Designing a minibinder against a DUF11 domain

How does a small helical protein grip a surface of strands and loops that offers threonines, serines and exposed backbone alongside a few greasy side chains? It must cover the nonpolar patches while giving partners to the polar groups it shields from water. The target here is a DUF11 domain-containing protein from a Myxococcales bacterium. All structures and outcomes below are computed predictions, and none comes from an assay.

Target sequence: MAQDDDATEVFGLTGTANGESSVALVAGTDYEFAFDVFNTSGGDVAIKKVDITLPNTNYVMGTYAAPDAIHSDMEWTVEFDETTGTISWESSGTGAMSSAEIGDIAEGDMLTFSFMATTDDAATDGFAWLLTGDDAGATFVSGVWYFGGTDDDVTPPDDDTVGDDDDDDNDSGGCGC

Starting binder: RKSIEFNPSLEEAVENFKFQVRILLARGKKTGKKSEILSAIEELLEVFKSRFDSDKFEEAFEEALA

Each trial is compared with the baseline, the best design so far. Residues belong to the binder unless marked as the target's.

Trial 1. Q: Ala66, at the binder's tail, has no lasting target contact. If the baseline acquires Ala66→Asn, which way does predicted binding move? A: Probably nowhere. Asn66 finds no partner either, and the baseline stays.

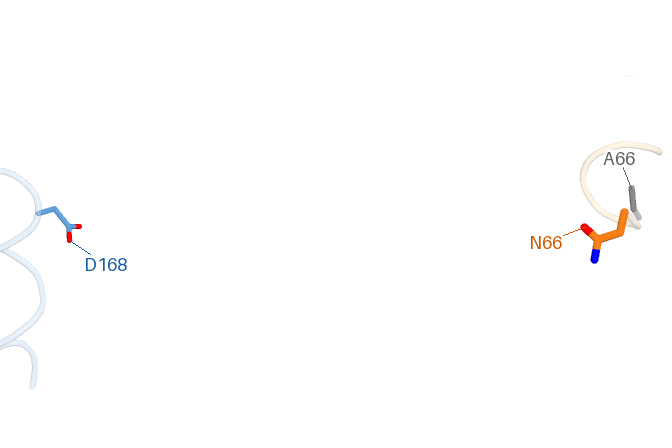
Ala66→Asn with target Asp168; in the close-ups, old side chains are gray, new ones orange and target residues blue. Only one of the repeated predictions is pictured each time, with dashes for its possible hydrogen bonds; the description keeps to bonds found in a majority of the models.

Trial 2. Q: Glu36, in helix 2, grazes target Thr83. Does Glu36→Arg affect binding? A: It seems to: predicted binding weakens, so Glu36 stays. Arg36 rests more fully against Thr83, which leaves the loss unexplained. A positive charge is evidently no automatic gain on this acidic target.

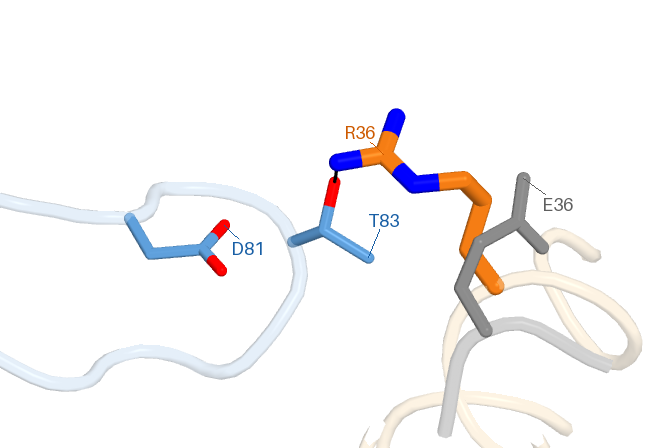
Glu36→Arg with target Asp81 and Thr83.

Trial 3. Q: In the opening loop, Arg1 has no stable contact and Ile4 brushes target Val10. Does Arg1→Met + Ile4→Asn improve affinity? A: Yes, predicted affinity improves, and both enter the baseline. The binder settles differently, but neither new residue holds on to the target. The contacts offer no explanation, and neither substitution can be credited alone.

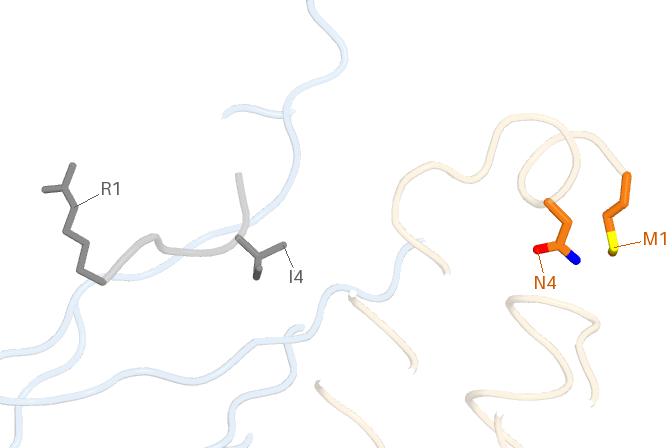
Arg1→Met + Ile4→Asn, with the old binder overlaid on the new pose and no target residue near enough to draw.

Trial 4. Q: Leu24, in helix 1, lies against target Thr84, while Phe48, in helix 2, covers target Leu130, Phe140 and Ser142. Leu24→His + Phe48→Trp: keep or toss? A: Toss; predicted binding worsens sharply, and no reliable bound arrangement emerges. Histidine may be too polar, or tryptophan too bulky, but the pair cannot be separated.

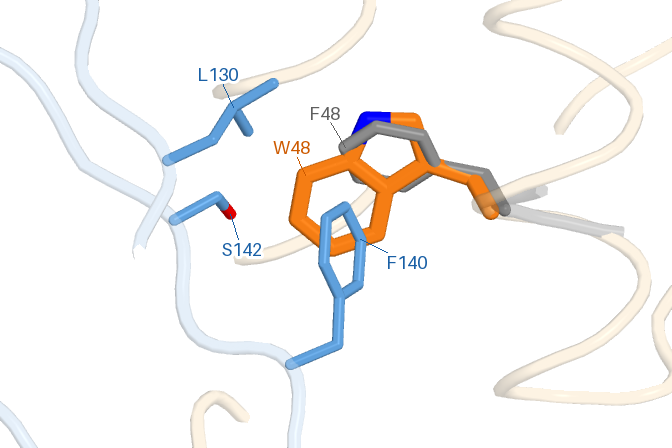
Phe48→Trp overlaid on the baseline pose, with target Leu130, Phe140 and Ser142.

Trial 5. Q: Gln20, in helix 1, hydrogen-bonds to target Thr53 and touches target Ala128; the loop residue Lys33 leans on target Thr83. True or false: Gln20→Asp + Lys33→Arg would boost affinity. A: False; predicted affinity falls steeply, and both are dropped. The binder cannot be placed with confidence. A short, charged aspartate may suit this partly nonpolar spot poorly, though Arg33 could share the blame.

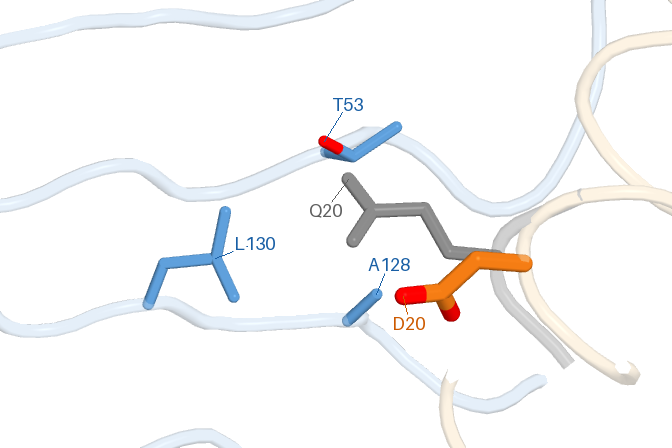
Gln20→Asp overlaid on the baseline pose, with target Thr53, Ala128 and Leu130.

Trial 6. Q: Gln20 still meets target Thr53 and Ala128. Which way does binding move with Gln20→His? A: Upward, the prediction says, and His20 joins the baseline. It keeps the hydrogen bond and the Ala128 contact, and adds packing against target Thr53 and Leu130. Glu36 also settles onto target Thr83. The likely advantage is a ring that can hydrogen-bond and cover nonpolar surface without needing a charge.

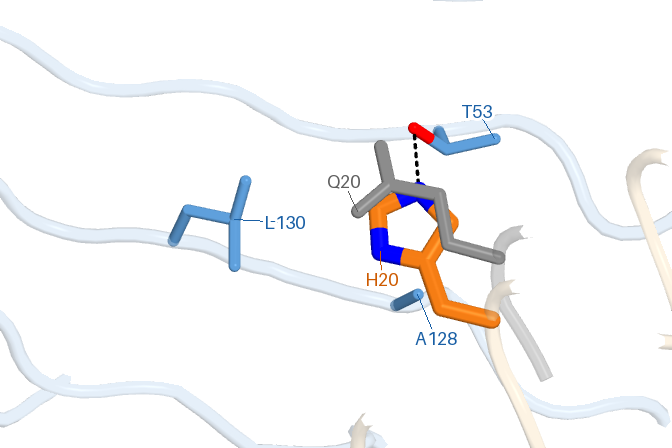
Gln20→His with target Thr53, Ala128 and Leu130.

Trial 7. Q: Pro8, just before helix 1, has no persistent target contact. Does Pro8→Lys affect binding? A: It doesn't appear to in the prediction. Lys8 is equally unengaged, and the baseline stands.

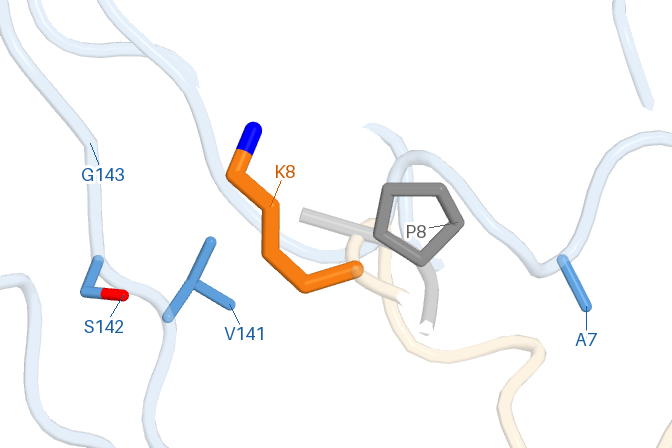
Pro8→Lys with target Ala7, Val141, Ser142 and Gly143.

Trial 8. Q: Ser3, in the opening loop, has no regular partner. Asn16, in helix 1, hydrogen-bonds to the side chain and backbone of target Ser142 and sits against it and target Gly143. Does Ser3→Asn + Asn16→Val improve affinity? A: No, predicted affinity is steady, so neither is kept. Asn3 skims target Val144 and Tyr146. Val16 gives up the hydrogen bonds but retains the packing.

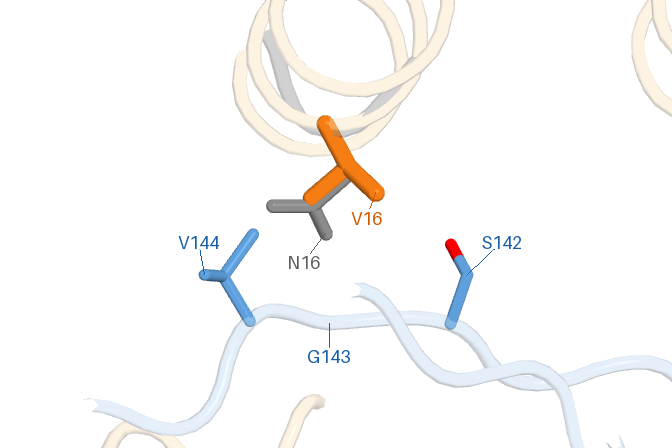
Asn16→Val with target Ser142, Gly143 and Val144.

Trial 9. Q: In helix 2, Ile37 contacts target Thr83 and Thr84, and Val47 contacts target Phe140. Ile37→Val + Val47→Met: keep or toss? A: Either; predicted binding is about the same, so the baseline stays. The shorter Val37 loses Thr84. Met47 holds Phe140 and reaches target Leu130, but His20 and Phe48 lose that leucine, so coverage seems merely redistributed.

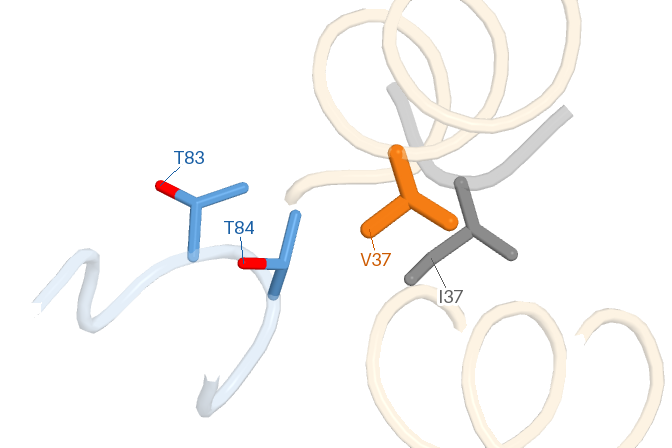
Ile37→Val with target Thr83 and Thr84.

Trial 10. Q: Asn16 bonds to target Ser142 and lies over target Gly143. True or false: Asn16→Val alone would boost affinity. A: False; predicted affinity stays level, and Asn16 remains. Valine still packs against both residues. The lost hydrogen bonds may be worth little overall because they only replace bonds to water.

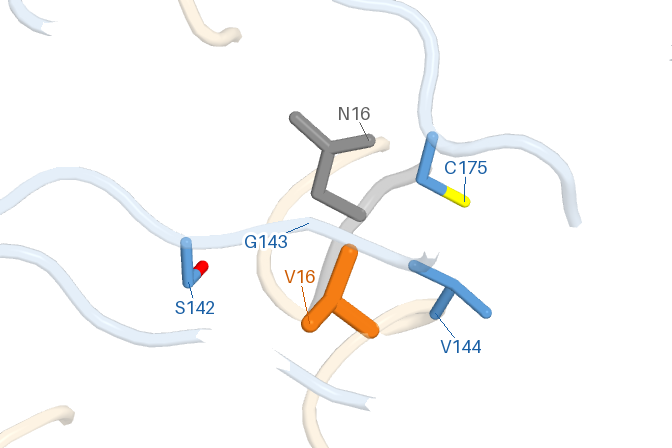
Asn16→Val with target Ser142, Gly143, Val144 and Cys175.

Trial 11. Q: Asn16 and Phe48 both meet target Ser142, and Phe48 also covers target Leu130 and Phe140. Where does Asn16→Val + Phe48→Tyr take binding? A: Probably nowhere, by the prediction, and neither is adopted. Val16 packs as before. Tyr48 keeps Phe140, loses Leu130 and hydrogen-bonds to Ser142, while Phe6 picks up target Val141. Since Val16 alone is neutral, tyrosine looks like an even trade.

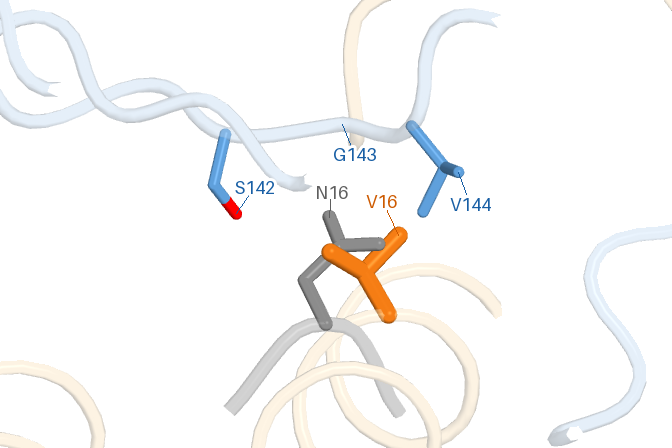
Asn16→Val with target Ser142, Gly143 and Val144.

Trial 12. Q: Arg51, in helix 2, hydrogen-bonds to the backbone of target Ala138 and Phe140 and lies along Phe140. Does Arg51→Trp affect binding? A: It seems to: predicted binding weakens greatly, so Arg51 stays. Trp51 retains the Ala138 bond and packs against target Phe140 and Val141, but loses the Phe140 backbone bond. Elsewhere, Ile23 moves from target Thr53 to Pro55. A rigid ring with one donor probably cannot match arginine's flexible reach and several donors.

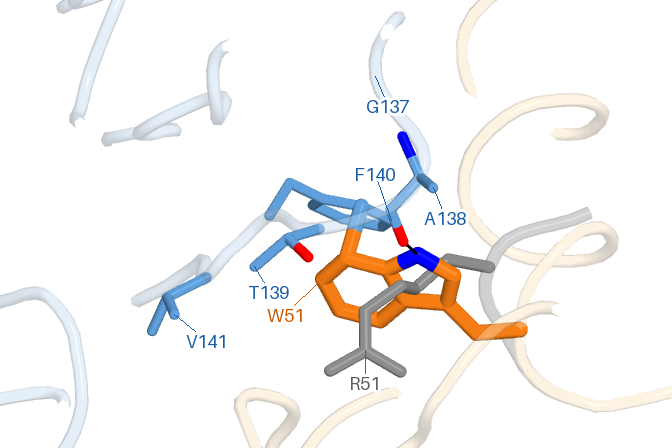
Arg51→Trp with target Ala138, Thr139, Phe140 and Val141.

Trial 13. Q: Met1 has no lasting contact, while His20 bonds to target Thr53 and covers it along with target Ala128 and Leu130. Does Met1→Tyr + His20→Glu improve affinity? A: No, predicted affinity drops a long way, and both are discarded. Tyr1 finds no partner. Glu20 keeps the hydrogen bond, but its packing shrinks to Ala128. A negative charge beside nonpolar surface is the likelier cause, echoing Asp20, though neither acid is tested alone.

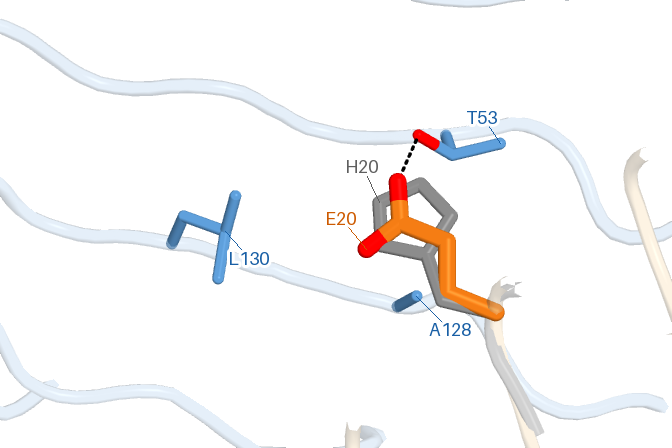
His20→Glu with target Thr53, Ala128 and Leu130.

Trial 14. Q: Met1 is unengaged, and Phe19, in helix 1, rests on target Gly126, Ala128 and Val144. Met1→Arg + Phe19→Tyr: keep or toss? A: Either; predicted binding hardly changes, and the baseline holds. Arg1 makes no stable contact. Tyr19 still covers Gly126 and Val144, and exchanges the Ala128 contact for a hydrogen bond to the Gly126 backbone, plausibly a balanced swap.

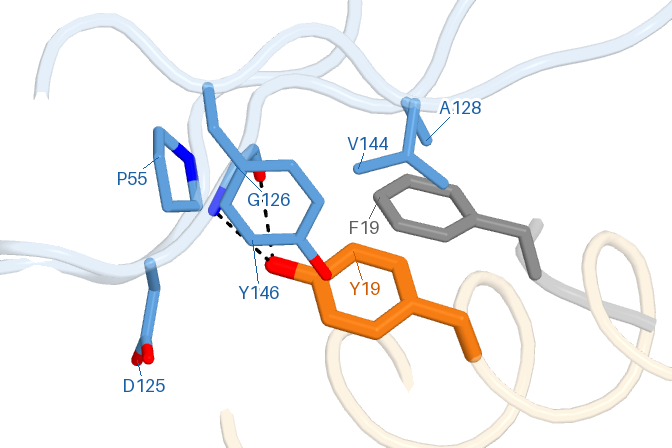
Phe19→Tyr with target Gly126, Ala128, Val144 and Tyr146.

Trial 15. Q: His20 spans target Thr53, Ala128 and Leu130, and Val47 touches target Phe140. True or false: His20→Lys + Val47→Leu would boost affinity. A: False; predicted affinity goes down, so neither is kept. Leu47 still meets Phe140. Lys20 retains the Thr53 bond and the Ala128 contact but loses the ring's other packing. That suggests the hydrogen bond alone is not enough, although Leu47 may contribute to the loss.

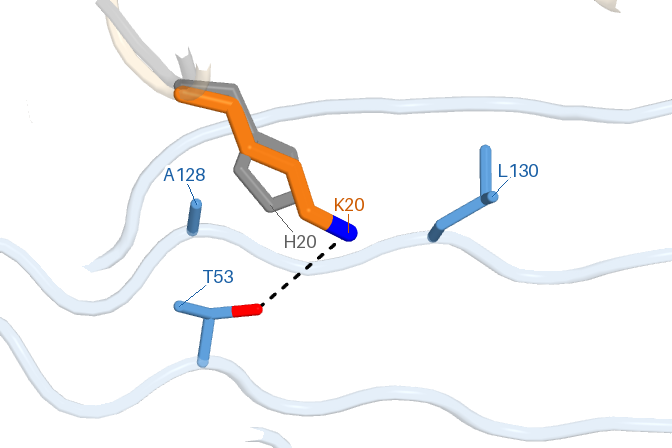
His20→Lys with target Thr53, Ala128 and Leu130.

Trial 16. Q: Arg27, in helix 1, lies against target Thr57, Thr84 and Gly85 and hydrogen-bonds to the backbone of target Glu82 and Thr83. Which way does binding move with Arg27→Val? A: Far downward in the prediction, and Arg27 stays. No trustworthy complex emerges. Valine is short and has no side-chain donor, so it presumably can neither span these loops nor satisfy their carbonyls.

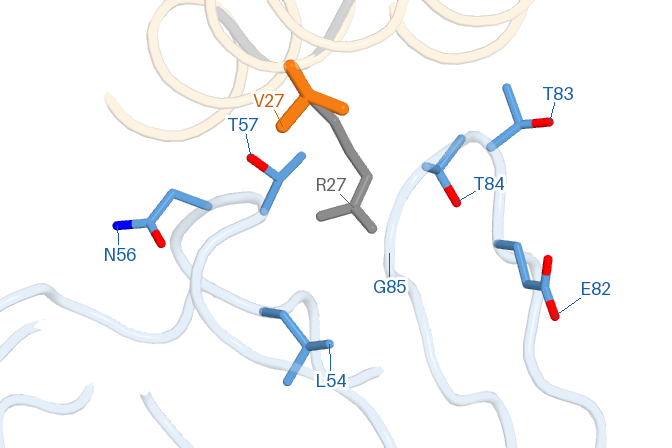
Arg27→Val overlaid on the baseline pose, with target Thr57, Glu82, Thr83, Thr84 and Gly85.

Trial 17. Q: Phe6, in the opening loop, makes glancing contact with target Glu9. Does Phe6→Leu affect binding? A: It doesn't appear to in the prediction, and Phe6 remains. Leu6 rests on target Asp5 instead, apparently exchanging one peripheral contact for another.

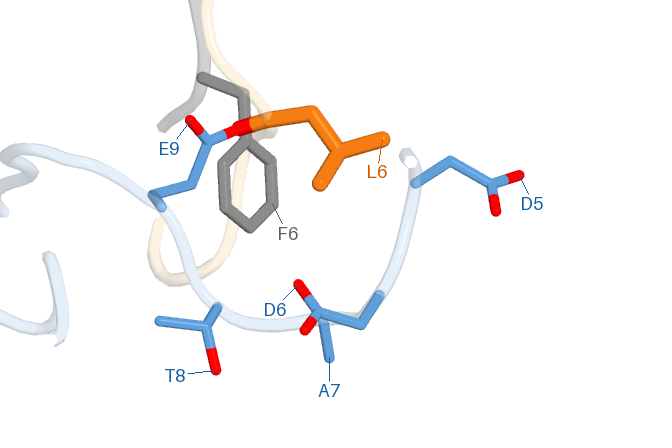
Phe6→Leu with target Asp5, Asp6, Ala7, Thr8 and Glu9.

The best design carries Arg1→Met + Ile4→Asn from trial 3 and Gln20→His from trial 6. It is predicted to bind far better than the starting binder, with a confidently modelled interface.

Final binder: MKSNEFNPSLEEAVENFKFHVRILLARGKKTGKKSEILSAIEELLEVFKSRFDSDKFEEAFEEALA

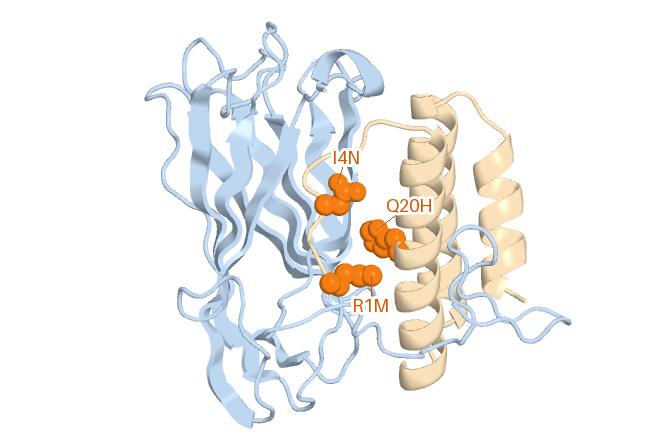
The final complex, with the target pale blue, the binder pale orange and the side chains that differ from the start as orange spheres.

What does this target want from a binder? The predictions favor long hydrogen-bond donors at both ends of the site: Arg27 for the backbone of target Glu82 and Thr83, and Arg51 for that of target Ala138 and Phe140. Between them they favor histidine at position 20, bonding to target Thr53 while covering target Ala128 and Leu130.

Aromatic rings at 19 and 48 cover the strands, and tyrosine appears tolerated at either. Ile23, Leu24, Ile37 and Val47 supply nonpolar packing against the target's threonines and Phe140. Position 16 accepts asparagine or valine, and the binder's ends offer no clear chemical rule despite one predicted gain.

The predictions argue against valine at 27, tryptophan at 51 and arginine at 36. With less certainty, because these come only in pairs, they also disfavor a charged side chain at 20 and the combination of His24 with Trp48.